Editing a minibinder against a bacterial cupin domain

The target is a bacterial protein containing a cupin type-2 domain. The site spans strands and neighboring loops, where nonpolar side chains lie among charged ones.

Target sequence: MKPIQTAVIALSLVFSCVWADIQSPDSVEAEVVLQTTTSWDGTTLPEYPKGQPEVTILKITVPKGVQLPMHQHPVINAGIVLKGEITVTKQDEEKIVLKAGDAIAEVVDQWHFGANTGDEPTEILVFYAGVKDKPITVK

Starting binder, 68 residues: MDVDDMTLEEVGDMLIFLMEKAGGNYDSEEDRERYEQYQRYVREYIRRLSQRERRRRRSSSGRHRRAQ

Co-folded model of the target and the binder:
């Protein structure tokens, strides 16, 4: 048996096992997780501001029972829950419950708060489409 | 001050302050000192949370509760 053939066989077996366990797709797939012109409350998103763009991604861990108090974002932002659960409530009491895998466009220039209403720590990634020298969170 | 002495409201206030000042966007020495202090508190809290998770896994053999 030639060394080259042995190496190819071993590599193929490893990939086959990994492929079977993961159930990889047969082709490239793109799934839309979020595509919207409105925030989760149905409000039309604002136009992109002028100025030097500054993108920020925050990974936020919210402990069980913790509330992120009333605040607002002056820039378009979108979030996805990686783990746990969070409830977002607007000043007018309209709310949405988000669980792992859920994504939203957050309200812009509206007072709201988030609370971990689940039974474990919640992890969220939040993407801010901001402008250099403009805050992403105001309280 | 010990992180264990913080109320849930105080933790939430701390997290919002960190979100507001993220990336070192603070305007005064007082805010810089508070930001660094709060970062230490968050690191300690996460460390303790990780420690509690390890103890919970050992006692429950990795079983998840269905309390929600």
């Amino acid at each position: 048996m030639k060394p080259i053939q042995t190496a190819v066989i071993a590599l193929s077996l490893v990939f086959s096992c990994v492929w079977a366990d993961i159930q990889s797709p047969d082709s490239v797939e793109a799934e839309v997780v979020l595509q919207t012109t409105t925030s989760w409350d149905g409000t039309t998103l604002p136009e992109y501001p002028k100025g030097q763009p500054e993108v920020t991604i925050l990974k936020i861990t919210v402990p069980k029972g913790v509330q992120l108090p009333m605040h607002q974002h002056p820039v378009i932002n979108a979030g996805i829950v990686l783990k746990g659960e969070i409830t977002v409530t607007k000043q007018d009491e309209e709310k949405i419950v988000l669980k792992a895998g859920d994504a939203i466009a957050e309200v812009v220039d509206q007072w709201h708060f988030g609370a971990n209403t689940g039974d474990e720590p919640t992890e969220i990634l939040v993407f801010y489409a901001g402008v250099k020298d403009k805050p992403i969170t105001v309280k | 001050m010990d992180v264990d002495d913080m109320t849930l409201e105080e933790v939430g206030d701390m997290l919002i302050f960190l979100m507001e000042k993220a990336g070192g966007n603070y305007d005064s020495e007082e805010d810089r000192e508070r930001y660094e202090q709060y970062q230490r508190y968050v690191r300690e809290y996460i460390r303790r949370l990780s420690q509690r998770e390890r103890r919970r896994r050992r006692s429950s053999s990795g079983r998840h509760r269905r309390a929600q």

None of these binders has been made or tested, and both the structures and the binding outcomes are computed.

At the start, the binder's first helix lies along the target's I60, P63, G65, V66, L68, P69, H71 and K139. The following loop reaches the target's L58, and the second helix meets its P63. Each trial edits the best design so far, initially the starting binder, and is compared with it.

What does Y45F do in the binder's second helix? It brings a large predicted loss and is dropped. Y45 rests against the target's P63, whereas the variant cannot be placed reliably. The edit removes only a hydroxyl, and the contacts do not explain so large an effect.

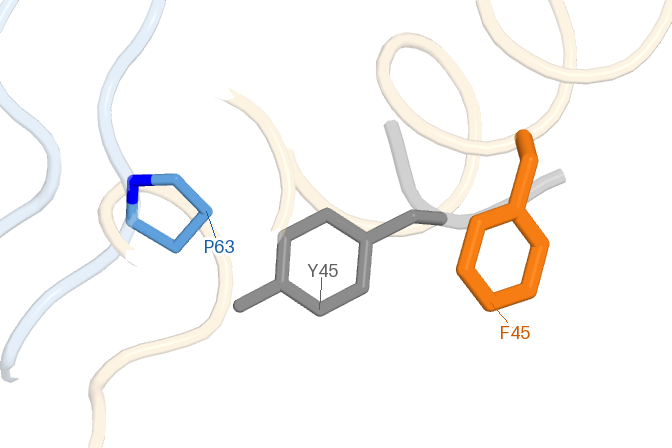
Y45F near the target's P63, laid onto the earlier pose, with the old side chain gray, the new one orange and target residues blue. Each close-up shows one of several predicted models, with close polar atoms joined by dashes; the discussion ignores those that don't recur across predictions.

How does L8V/V11M fare in the first helix? Predicted binding is weaker, and both edits are discarded. Binder position 8 shifts from the target's G65 to V66, while M11 keeps valine's contacts with the target's P63 and V66. One side chain shrinks as the other lengthens, and their effects cannot be separated.

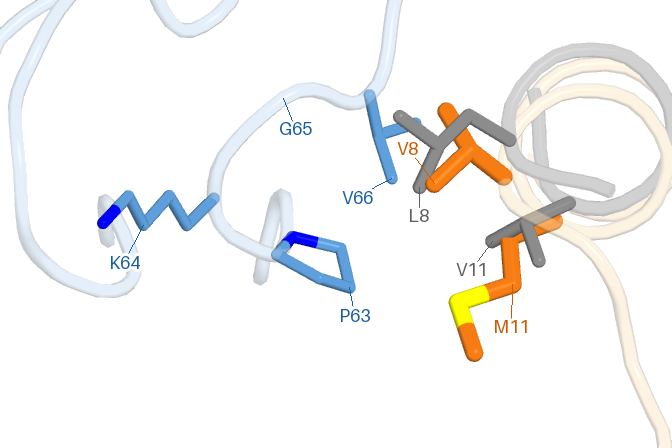
L8V/V11M with the target's P63, K64, G65 and V66.

What about I16K/A22L, in the first helix and the following loop? The pair underperforms badly in silico and is not kept. The binder's I16 touches the target's L68, P69, H71 and K139, and its A22 touches the target's L58, but the variant has no dependable pose. A positive charge near the target's K139 could be unfavorable, though the larger leucine could also be responsible.

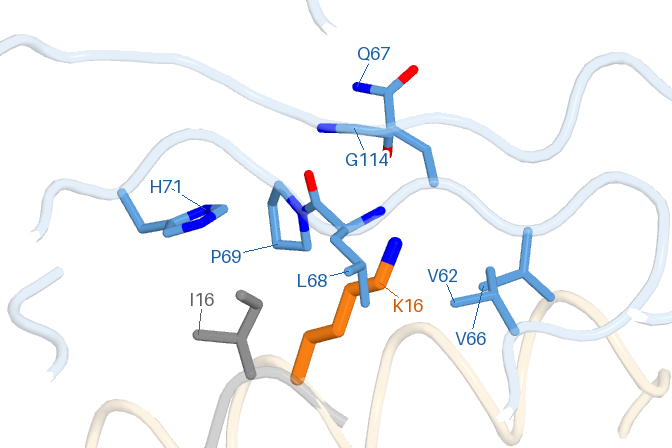
I16K laid onto the earlier pose, near the target's L68, P69 and H71.

What happens with G12L? Predicted affinity is much lower, so glycine stays. In the first helix, G12 just grazes the target's V66 through P69, and with leucine the binder's placement becomes uncertain. The helix probably passes too close to this loop to leave room for a bulky side chain.

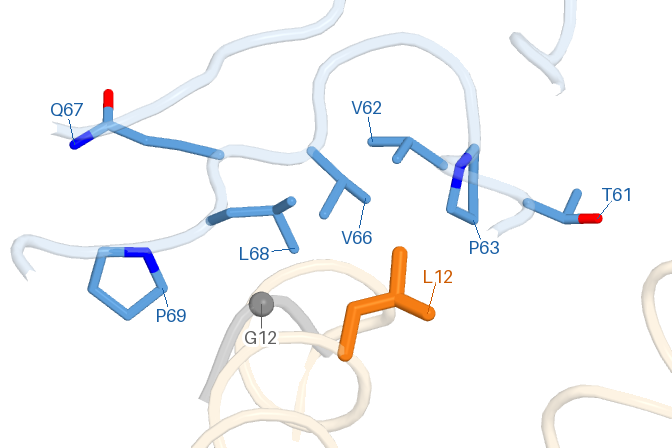
G12L laid onto the earlier pose, beside the target's V66, Q67, L68 and P69.

How does E53D compare? Predicted binding is essentially unchanged, and the edit is not adopted. Neither acid makes a consistent target contact from the second helix, which may be why shortening it matters little. The binder's I46 gains contact with the target's P63, without evident benefit.

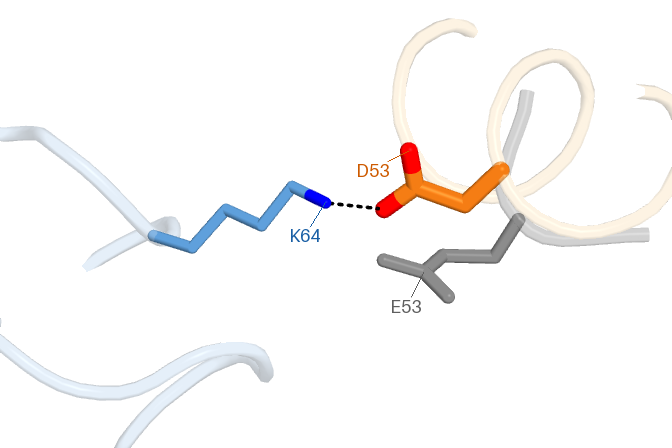
E53D near the target's K64, with the old binder laid onto the new pose.

What comes of E20D, in the first helix? It is predicted to bind worse, so glutamate remains. E20 lies against the target's K139, and D20 forms a salt bridge with it. The binder's L15, I46 and E53 also gain contacts, with the target's V62, P63 and K64 respectively. These additions leave the loss unexplained.

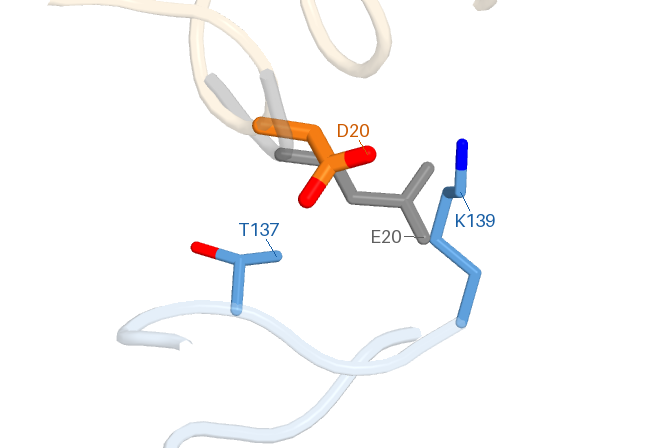
E20D with the target's T137 and K139.

What is the effect of M19V? There is a large predicted loss, and the edit is dropped. M19 extends from the first helix to the target's I60, while the valine variant finds no convincing pose. Valine is also nonpolar, but it may be too short to reach, and its branching suits helices less well.

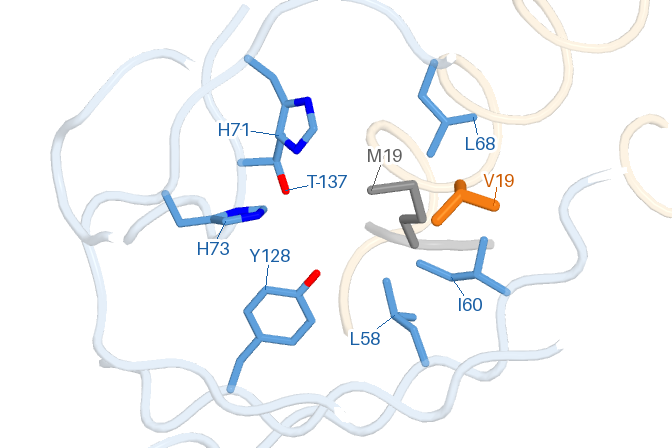
M19V among the target's L58, I60, L68 and Y128.

How does N25R fare in the binder's loop? Predicted binding is stronger, and the variant becomes the best design so far. N25 has no lasting target contact. R25 forms a salt bridge with the target's E54, hydrogen bonds to its T56 and lies against its I136. Arginine's length and charge plausibly extend the interface to this patch. The binder's M19 also picks up the target's L68, and I46 meets the target's P63.

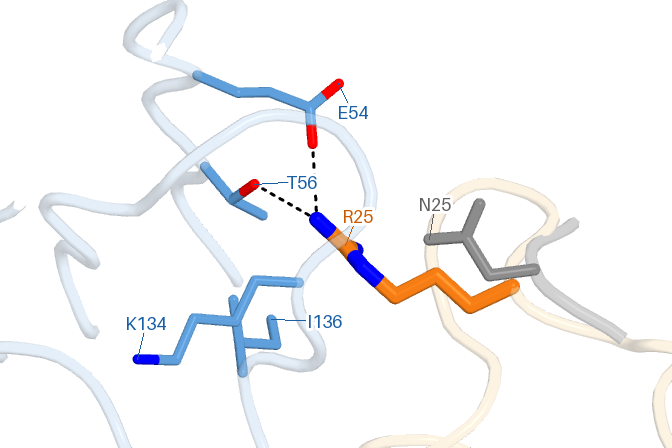
N25R with the target's E54, T56, K134 and I136.

With R25 in place, what does D13L do? Predicted affinity falls sharply, so aspartate stays. D13, in the first helix, only brushes the target's P69, yet the leucine variant cannot be positioned reliably. So faint a contact does not account for the result.

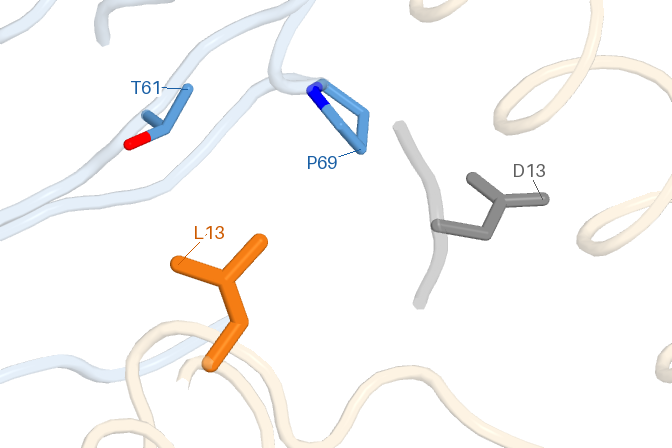
D13L laid onto the earlier pose, near the target's T61 and P69.

What happens with I16L/Y45F? The pair outperforms the best design so far in silico, and both edits are carried forward. The binder's I16 now touches the target's P69 and H71, and L16 keeps these while reaching its K139. F45 sits against the target's P63 as tyrosine does, and the binder's L8 gains the target's V66. Neither edit can be credited alone. Since Y45F by itself gives a large predicted loss in the starting binder, its effect seems to depend on the other residues present.

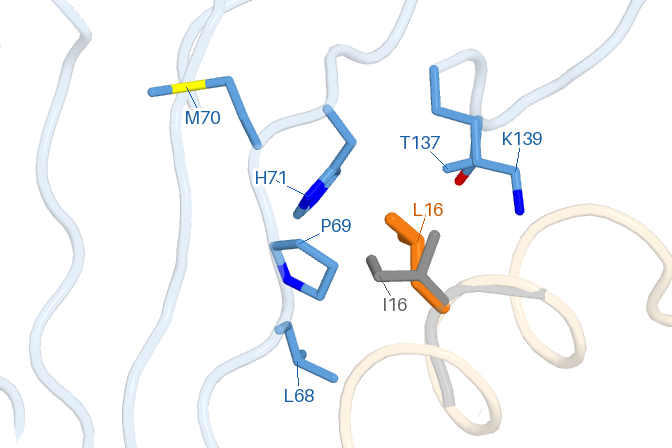
I16L with the target's P69, H71 and K139.

What does F45P do? Predicted binding is weaker, and the edit is discarded. Unlike F45, proline makes no sustained contact with the target's P63, and the binder's L8 loses the target's V66. Proline has little reach and may also distort the second helix.

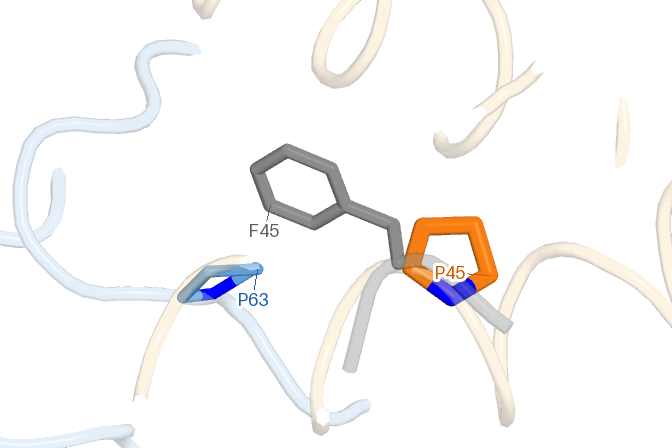
F45P beside the target's P63.

And F45L? It brings a predicted loss, so phenylalanine stays. Position 45 again parts from the target's P63, and the binder's L8 from the target's V66. Leucine is nonpolar and suits helices, so the likelier cause shared with F45P is the missing aromatic ring, whose flat face can stack against a proline.

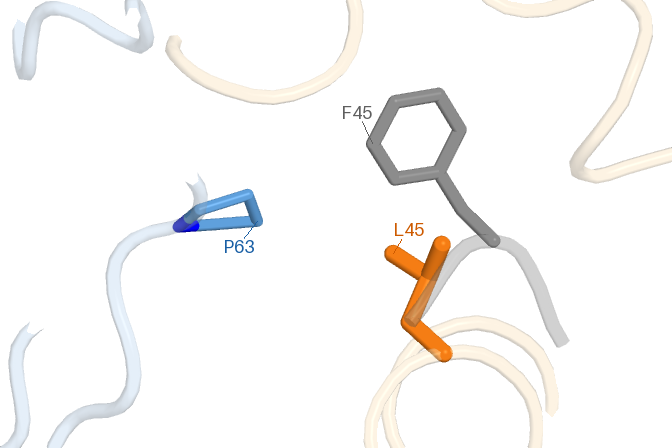
F45L beside the target's P63.

How does L49Q compare, further along the second helix? Predicted affinity is higher, making this the best design so far. L49 only skims the target's P63, whereas Q49 lies against the target's K64 and hydrogen bonds to its backbone. An amide seems to suit this exposed loop better than leucine, which cannot form that bond. The binder's E53 gains a salt bridge with the target's K64, and L15 reaches the target's V62, although L8 loses the target's V66.

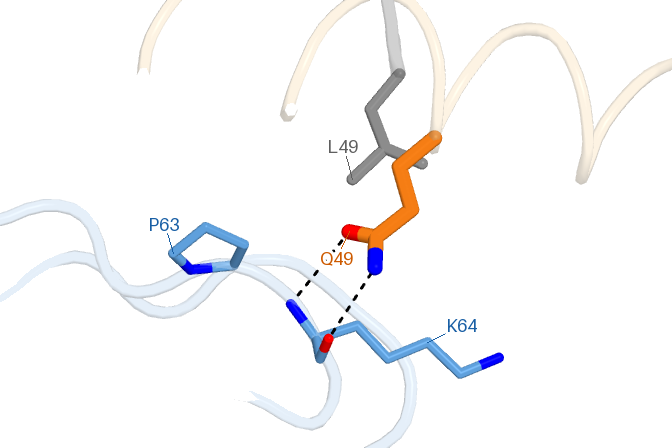
L49Q with the target's P63 and K64.

What comes of L16A? It is predicted to bind far worse and is not kept. The binder's L16 covers the target's P69, H71 and K139, and with alanine no trustworthy pose emerges. A methyl group is probably too small to fill the space that leucine or isoleucine occupies.

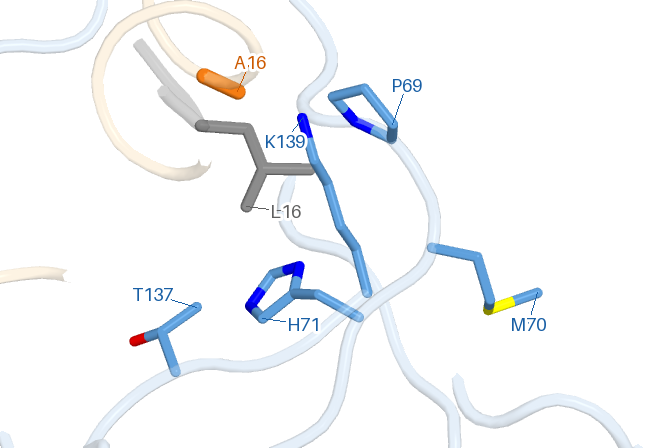
L16A laid onto the earlier pose, near the target's P69, H71 and K139.

What about M19Q? Predicted binding is much weaker, so methionine remains. The binder's M19 touches the target's I60 and L68. Q19 keeps I60 and hydrogen bonds to the target's Y128, but loses L68. The new bond probably cannot repay the cost of burying a polar amide among nonpolar residues. Together with M19V, this suggests the position needs both length and nonpolar character.

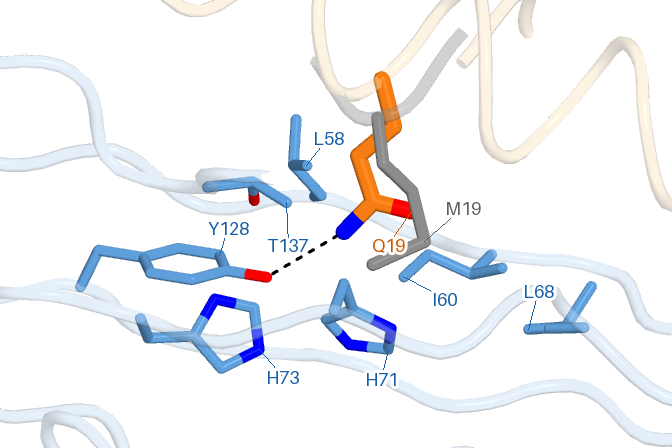
M19Q among the target's I60, L68 and Y128.

How does L8F fare? Predicted affinity is about the same, and leucine is retained. Both side chains meet the target's G65, so the larger ring appears to find no useful extra surface.

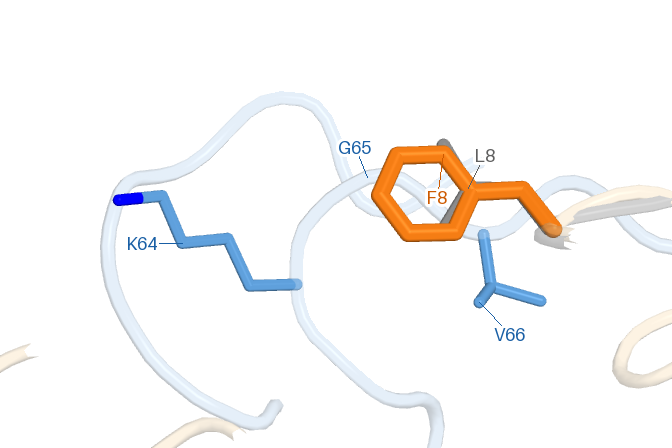
L8F with the target's K64, G65 and V66.

What is the effect of V11Q? The variant underperforms by a wide margin in silico and is dropped. The binder's V11 touches the target's P63 and V66, but Q11 keeps only V66. In the second helix, I46 loses the target's P63, and Q49 loses its contact and hydrogen bond with the target's K64. A compact nonpolar residue here may help seat both helices against this loop.

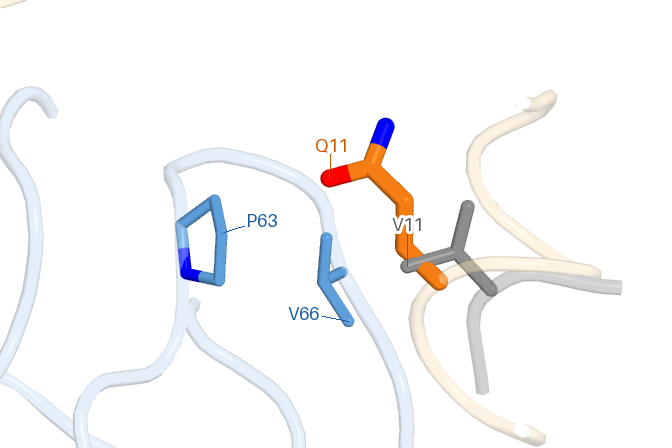
V11Q with the target's P63 and V66.

What happens with E20N/A22W? The result is a predicted loss, and neither edit is kept. The binder's E20, which now forms a salt bridge with the target's K139, gives way to a neutral asparagine touching the target's T137 instead. W22 keeps alanine's contact with the target's L58 and adds its T56. Either the lost charge pair or tryptophan's bulk could be responsible.

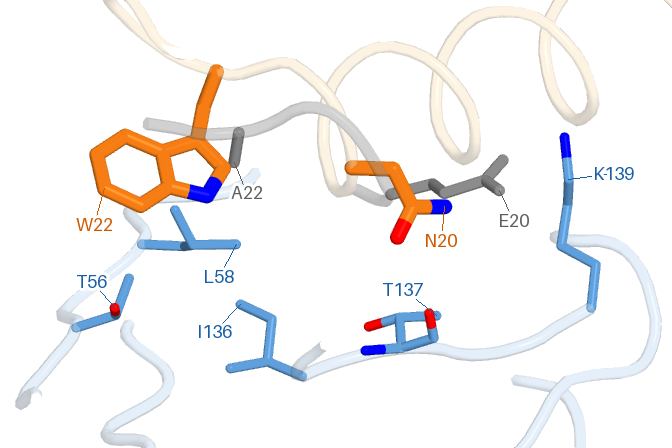
E20N/A22W with the target's T56, L58, T137 and K139.

The best design overall carries I16L/N25R/Y45F/L49Q. It is predicted to bind far better than the starting binder, and its interface is modelled with confidence.

Final sequence: MDVDDMTLEEVGDMLLFLMEKAGGRYDSEEDRERYEQYQRYVREFIRRQSQRERRRRRSSSGRHRRAQ

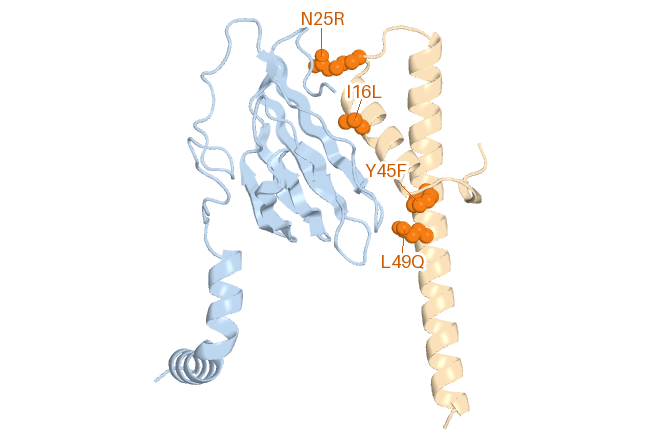
The final complex, with the target pale blue, the binder pale orange and side chains that differ from the start as orange spheres.

What does this target want from a binder? The predictions favor a nonpolar face on the first helix: compact V11 against the target's P63 and V66, L15 against its V62 and L68, bulky L16 over its P69 and H71, and long M19 against its I60 and L68. Binder position 12 appears to need minimal bulk, while position 8 accepts leucine or phenylalanine. From the second helix, an aromatic residue at 45 is favored against the target's P63, with I46 alongside.

Around this core, the predictions favor long polar side chains: the binder's R25 pairing with the target's E54, E20 with its K139, and Q49 bonding to the backbone of its K64. In the final model, R25 also hydrogen bonds to the backbone of the target's K134, and the binder's E53 pairs with the target's K64.

They disfavor glutamine at binder positions 11 and 19, shorter side chains at 16, 19 and 20, leucine at 12 or 13, and loss of the aromatic ring at 45. A new hydrogen bond or salt bridge does not by itself ensure stronger predicted binding.